# Fitting a nanobody to an antibiotic biosynthesis monooxygenase

How can a binder satisfy a site where oily and charged side chains lie close together? The target, an antibiotic biosynthesis monooxygenase from the Terrabacteria group, poses this problem with helices and strands that mix leucine, isoleucine and methionine with arginine and glutamate. All structures and changes in binding described here are computed estimates, not measurements.

Target sequence: MYGLHGRIVATPGGGDALVALLLEGADGLADMESCRLYVISRDLKDPDAAWITEVWTDRAAHDASLKDERVREVIRRARPLIASMSDSMELVPVGGKGL

Starting nanobody: QVQLVESGGGLVQAGGSLRLSCAASGNLKRFGIYGWYRQTPGSQRELVATIILISDDSAGNTNYVDSVKGRFTISGDNAKNTVYLQMSSLKPEDTAVYYCNLFELLSFAVAAGDYWGQGTQVTVSS

The predicted pose of the binder on its target:
């Protein structure tokens, strides 16, 4: 399995709009069985920050999703709302509840 | 490490044209969002244009701030890891330092890096 984890900080006051776009992107993944987990969380200490955790069956399936035009359009719309990104990790998920 | 080098700035009369270039080098990821930003003294950087580049695909999905639509064109050359900003019908209010940005992605929502160039001055005289 291939895992991703990271933090996104929206432009000041943009947290709600950014989360809405991330959820729209996640809805576009609903028919991708290769996406095993896609969790968007708000940071309790910063209303403009969100955390994302992803689990995919393999890296190739994840990389193919980035070429999807619906995904690219959401990324294009999201970019002006993003002030910074940090704490990015590539991971090898080994198991757990919900997988 | 990724480095961005802007070029093509200078002094131009109003109504004129300039083409900015941003050459990316280093350990590049295959998926990124390039952007041109501009800044005047005492102001925050303003987004001008963005383009999505994928190393084994065509460049696409552009975005422009309203004040430059129809006058500026962003384009990319995947083979050279270079993006361009063609500026036409330049106005004195376009005078600024122009910065290239590369926002590299691991996924739709997880970044690999956020890189900035040193800037290039564009001065439009009336």
């Amino acid at each position: 399995m291939y895992g991703l984890h990271g933090r996104i900080v929206a432009t000041p006051g943009g947290g709600d709009a950014l989360v809405a776009l991330l959820l729209e992107g996640a809805d576009g993944l609903a028919d991708m069985e290769s996406c095993r987990l896609y969790v968007i969380s708000r940071d309790l200490k910063d209303p403009d920050a969100a955390w994302i955790t992803e689990v995919w069956t393999d890296r190739a399936a994840h990389d193919a999703s980035l070429k999807d035009e619906r995904v690219r359009e959401v990324i294009r719309r999201a970019r002006p709302l993003i002030a910074s990104m940090s704490d990015s990790m590539e991971l090898v998920p080994v198991g757990g509840k919900g997988l | 490490q990724v480095q961005l080098v802007e070029s093509g700035g200078g002094l131009v009369q109003a109504g004129g044209s300039l083409r900015l270039s941003c050459a990316a080098s280093g350990n590049l990821k295959r998926f990124g969002i390039y952007g041109w930003y501009r800044q005047t003294p005492g102001s925050q950087r303003e987004l001008v244009a963005t383009i999505i580049l994928i190393s084994d695909d065509s460049a696409g999905n552009t975005n422009y701030v309203d004040s430059v639509k129809g006058r500026f064109t962003i384009s990319g050359d995947n083979a050279k890891n270079t993006v361009y900003l063609q500026m036409s019908s330049l106005k004195p209010e376009d005078t600024a330092v122009y910065y290239c940005n590369l926002f590299e992605l691991l996924s739709f929502a997880v970044a690999a890096g956020d890189y900035w160039g040193q800037g290039t001055q564009v001065t439009v005289s009336s």

Numbering runs sequentially along each chain, without an antibody scheme. Each mutant alters the nanobody's binding loops (CDR1, CDR2 or CDR3) in the current lead, the best design so far.

1. Does changing CDR3 alanine 109 to serine give tighter binding than the starting design? Prediction: Yes, it binds more tightly. Serine keeps alanine's contact with target Ile52 and adds hydrogen bonds to target Tyr38 and Glu54, which plausibly help in this setting. The mutant becomes the current lead.

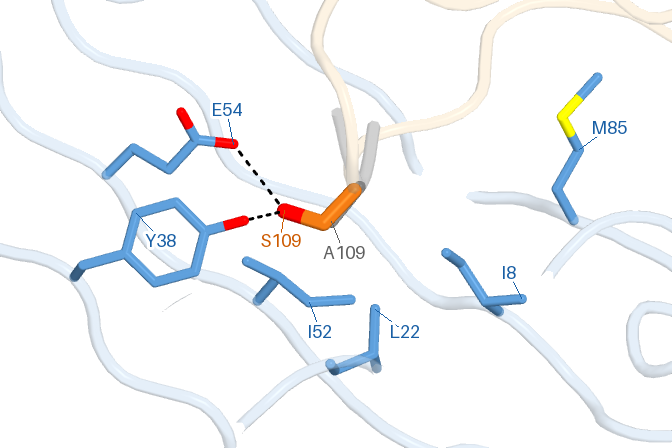
Alanine 109 to serine near target Tyr38, Ile52 and Glu54, with the old side chain gray, the new one orange and target residues blue. Throughout, dashed lines are the polar contacts of just the one model drawn; the text counts only contacts that most of the models share.

2. Does valine 110 to lysine, in CDR3, tighten or loosen the complex? Prediction: It loosens it. Valine rests against target Leu4, His5 and Ser88. Lysine reaches target Glu90 but leaves Leu4 and His5, suggesting that a long, charged chain fits this strand poorly. Valine stays.

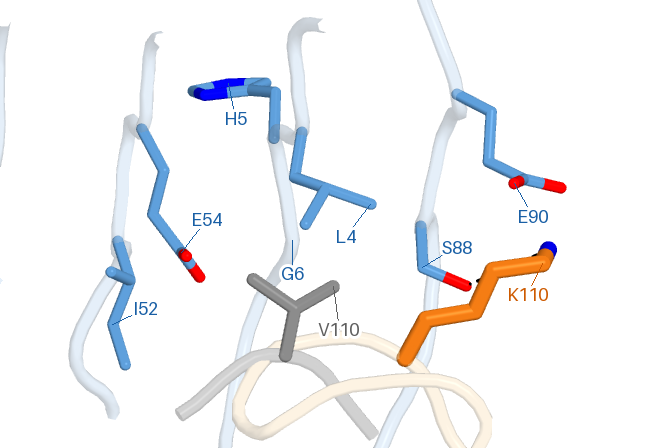
Valine 110 to lysine near target Leu4, His5, Ser88 and Glu90.

3. What does alanine 111 to leucine, in CDR3, do to affinity? Prediction: It raises it. Both residues touch target Met85 and make a backbone hydrogen bond to target Ser88. Leucine may cover the oily methionine more fully, and it is carried forward.

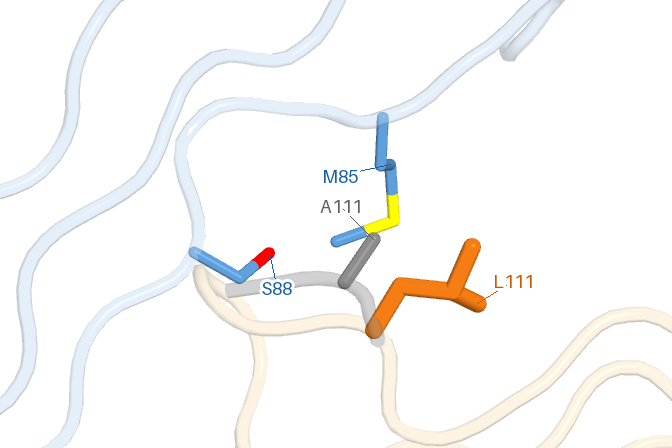
Alanine 111 to leucine beside target Met85 and Ser88.

4. Suppose CDR1 phenylalanine 31 goes to isoleucine and leucine 111 to tyrosine: is this a poorer binder? Prediction: Yes, a poorer one. Position 31 still meets target Leu66, and tyrosine adds target Ile8 and Ile82, but the binder's framework loses contacts with target Arg79 and Pro80. Either substitution could be responsible, and neither is kept.

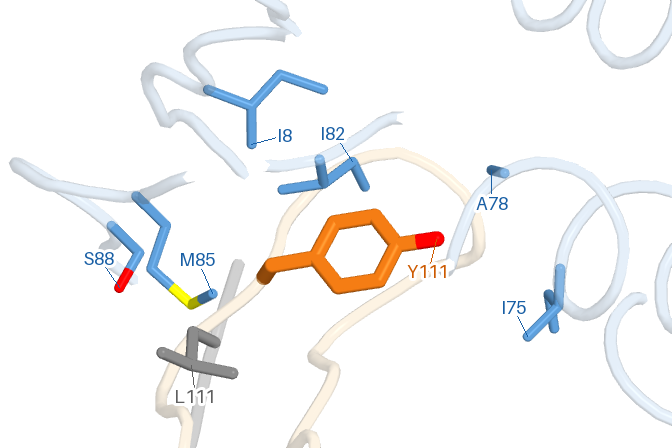
Leucine 111 to tyrosine near target Ile8, Ile82 and Met85.

5. Does binding survive phenylalanine 108 to leucine plus serine 109 to alanine, both in CDR3? Prediction: Yes, and it improves. Leucine keeps target Ile75 and trades Val74 for Leu22 and Ala78. Alanine gives up the hydrogen bond to target Glu54 but meets Leu4 and His5. Better nonpolar fit may outweigh that loss, and the pair enters the current lead.

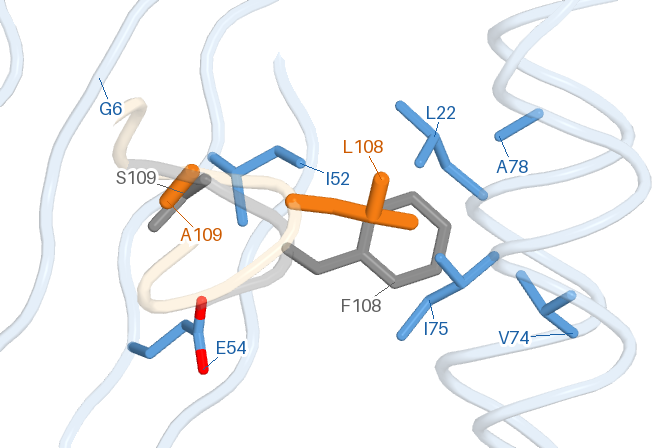
Phenylalanine 108 to leucine and serine 109 to alanine among target Leu22, Ile52, Ile75 and Ala78.

6. Does phenylalanine 103 to tryptophan, in CDR3, enhance binding? Prediction: No, it greatly reduces it. The larger ring retains target Arg79, Ile82 and Met85 and adds Ser84. Elsewhere, binder Asn61 loses hydrogen bonds to target Glu69 and Arg72, so the cost may lie away from the ring. The current lead stands.

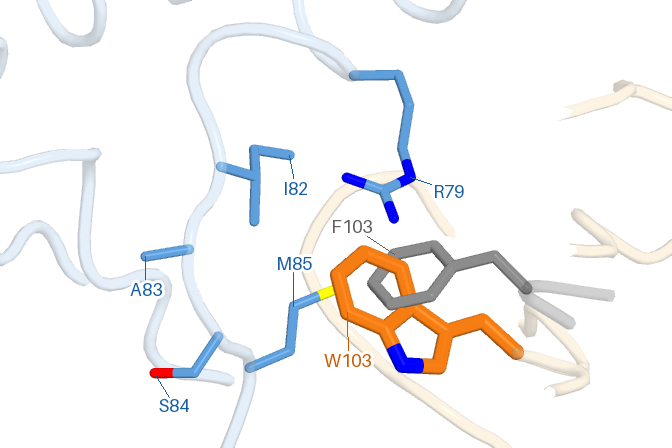
Phenylalanine 103 to tryptophan near target Arg79, Ile82, Ser84 and Met85.

7. Does a mutant combining isoleucine 54 to valine, serine 55 to lysine and phenylalanine 103 to tryptophan bind more tightly than the current lead? Prediction: Yes, it does. In CDR2, position 54 still meets target Leu66 and Arg72, and position 55 only grazes target Lys67. Position 103 keeps its partners too, while binder Arg30 gains target Tyr2 and Arg59. Since tryptophan alone fares badly, its effect appears to depend on the CDR2 changes. All three are kept.

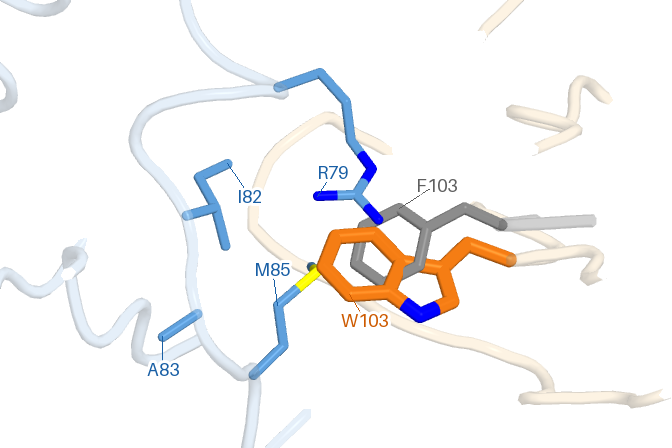
Phenylalanine 103 to tryptophan beside target Arg79, Ile82 and Met85.

8. Do leucine 106 to proline and alanine 109 to serine, in CDR3, tighten or loosen the complex? Prediction: They loosen it greatly. Proline keeps target Glu90 and gains a backbone hydrogen bond to His62. Serine bonds to target Glu54 but loses Gly6 and Ile8. Lost packing or a stiffened loop may outweigh the new bonds, and both substitutions are dropped.

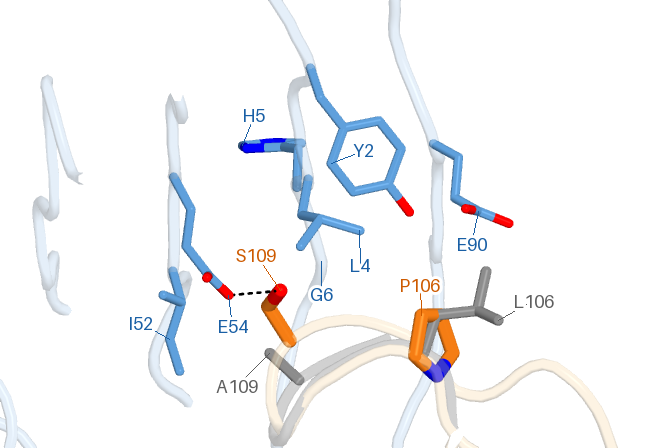
Leucine 106 to proline and alanine 109 to serine near target Ile52, Glu54 and Glu90.

9. What do valine 54 to glutamate, aspartate 56 to threonine and valine 110 to asparagine do to affinity? Prediction: They lower it sharply. Glutamate forms a salt bridge with target Arg72 but leaves Leu66, and threonine loses a faint contact with target Lys67. Asparagine bonds to the backbone of target His5, yet puts a polar group beside Leu4. Replacing oily valines may be the cost; none is kept.

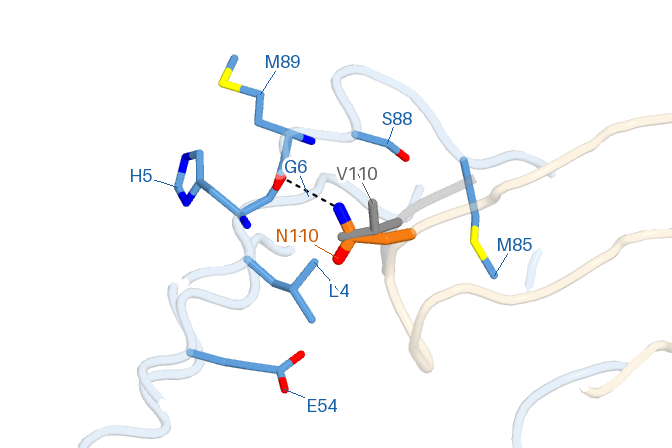
Valine 110 to asparagine near target Leu4, His5 and Ser88.

10. Suppose CDR1 arginine 30 goes to proline and leucine 106 to isoleucine: is the binder poorer? Prediction: Yes, it is. Proline forfeits arginine's salt bridges with target Asp63 and Glu90 and its hydrogen bond to Tyr2. Isoleucine adds target Leu4 and a backbone bond to His62, apparently too little compensation. The current lead stands.

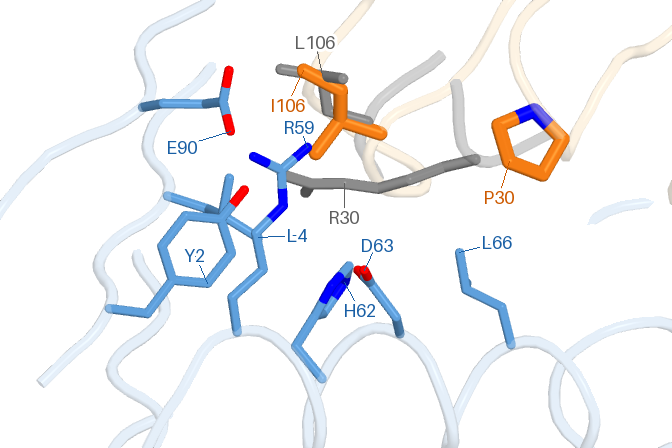
Arginine 30 to proline and leucine 106 to isoleucine near target Tyr2, Leu4, Asp63 and Glu90.

11. Does binding survive tryptophan 103 to phenylalanine with valine 110 to tryptophan intact? Prediction: No, it weakens greatly. Position 103 keeps its partners, while the new tryptophan trades target His5 for Met89 and Glu90. Binder Arg30 also loses target Tyr2, perhaps because the added bulk shifts the interface. The pair is discarded.

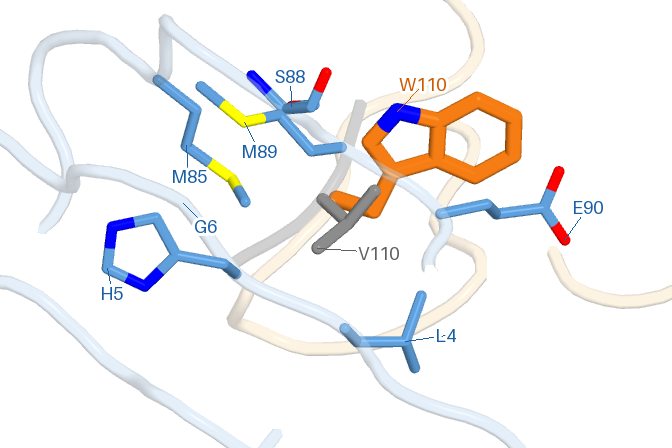
Valine 110 to tryptophan near target Leu4, His5, Met89 and Glu90.

12. Do lysine 55 to glutamine, alanine 59 to lysine and leucine 108 to threonine enhance binding? Prediction: No, they reduce it greatly. In CDR2, position 55 still only brushes target Lys67, and position 59 gains a backbone hydrogen bond to target Arg72. Threonine keeps target Ile75 but loses Ala78, and may be too short and polar for this oily helix face. None is carried forward.

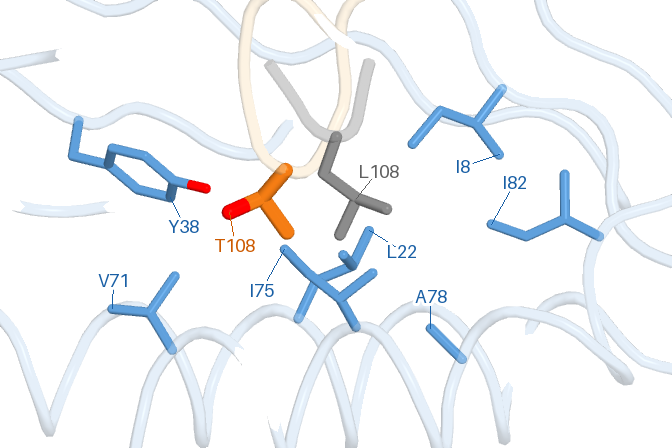
Leucine 108 to threonine among target Leu22, Ile75 and Ala78.

13. With arginine 30 to isoleucine, tryptophan 103 to phenylalanine and valine 110 to lysine, does the mutant bind more tightly? Prediction: No, binding is weaker. Isoleucine cannot replace arginine's salt bridges, and lysine again trades target His5 for Glu90. Either loss could matter, while position 103 keeps its contacts. The current lead is unchanged.

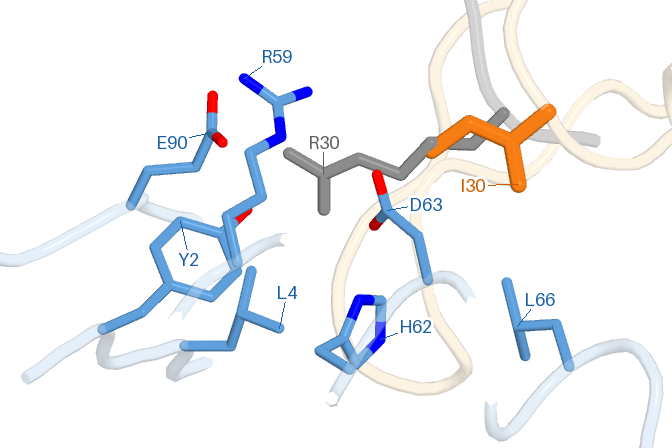
Arginine 30 to isoleucine near target Tyr2, Asp63 and Glu90.

14. Does serine 58 to isoleucine, in CDR2, tighten or loosen the complex? Prediction: Neither; binding is about the same. Both residues make a backbone hydrogen bond to target Arg72, which probably explains why the side chain matters little. Serine stays.

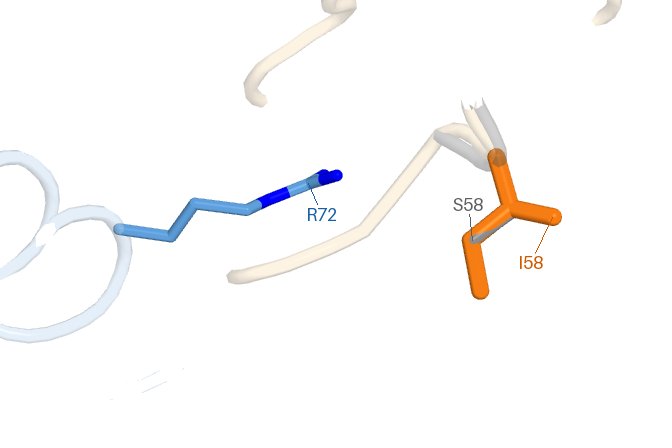
Serine 58 to isoleucine beside target Arg72.

15. What does leucine 106 to isoleucine alone do to affinity? Prediction: It leaves it essentially unchanged. Both isomers lie against target Glu90, and leucine stays. This points to the replacement of binder Arg30 by proline as the likely cost in mutant 10.

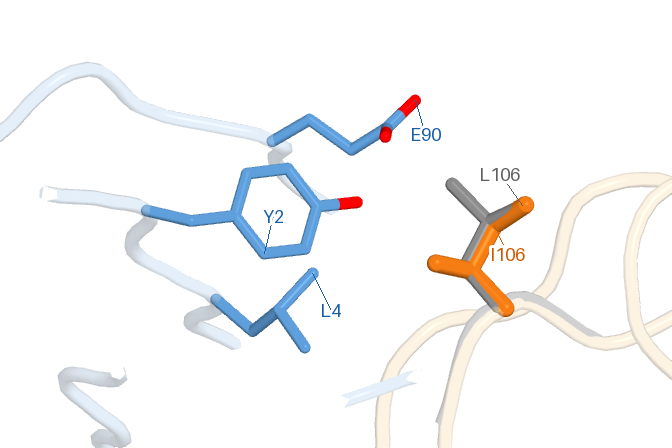
Leucine 106 to isoleucine near target Tyr2, Leu4 and Glu90.

16. Suppose phenylalanine 31 goes to tryptophan and alanine 109 to proline: is the binder poorer? Prediction: Yes, far poorer. Tryptophan keeps target Leu66 and Ile75, while proline keeps target Gly6, Ile8 and Ile52 and adds a backbone bond to Ser88. These contacts do not explain the drop, though binder Leu108 leaves target Ile75, hinting at a distorted loop. Neither is kept.

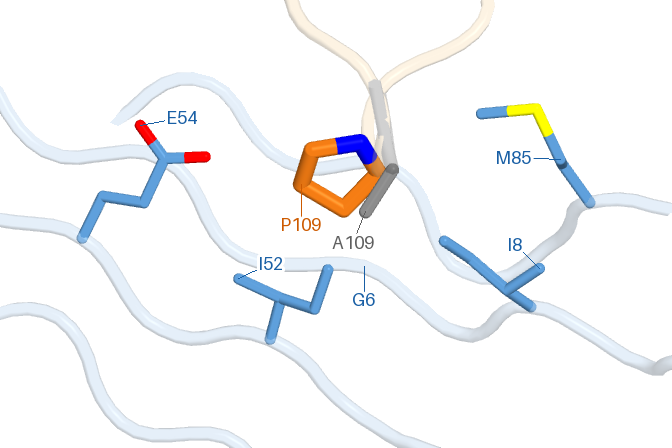
Alanine 109 to proline near target Gly6, Ile8 and Ile52.

17. Does binding survive valine 54 to methionine intact? Prediction: No, it weakens. Methionine keeps target Arg72 but loses Leu66, suggesting that a compact, branched side chain fits better between them. Valine stays.

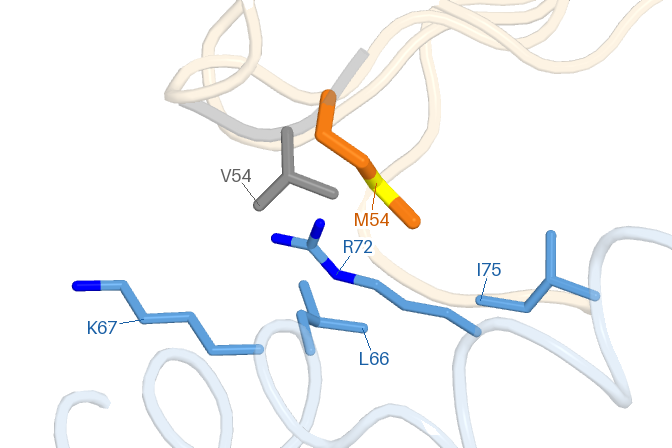
Valine 54 to methionine near target Leu66 and Arg72.

The best design overall is mutant 7, predicted to bind far better than the start, with a confidently modelled interface. It carries isoleucine 54 to valine, serine 55 to lysine, phenylalanine 103 to tryptophan, phenylalanine 108 to leucine and alanine 111 to leucine.

Final sequence: QVQLVESGGGLVQAGGSLRLSCAASGNLKRFGIYGWYRQTPGSQRELVATIILVKDDSAGNTNYVDSVKGRFTISGDNAKNTVYLQMSSLKPEDTAVYYCNLWELLSLAVLAGDYWGQGTQVTVSS

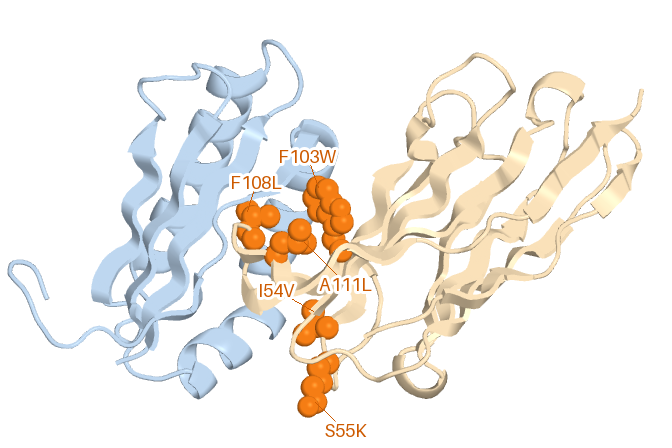
The final complex, with the target pale blue, the binder pale orange and side chains that differ from the start as orange spheres.

The predictions favor a largely nonpolar CDR3 of carefully matched sizes: leucine at 108 against target Ile75 and Ala78, valine at 110 against target Leu4 and His5, and leucine at 111 against target Met85. Position 109 is best kept small, with serine favored beside binder Phe108 and alanine retained beside Leu108. An aromatic ring at 103 covers target Arg79, Ile82 and Met85, but tryptophan is favored only with the accompanying CDR2 changes.

Around this core, the predictions favor arginine at 30 for target Asp63 and Glu90, and a branched, oily residue at 54 for target Leu66. Binder positions 58 and 106 tolerate isoleucine. Lysine at 110 and methionine at 54 are disfavored. So, on the less certain evidence of combined substitutions, are prolines at 30, 106 and 109, large rings at 110 and 111, and polar replacements at 54, 108 and 110, even when they add a hydrogen bond or salt bridge.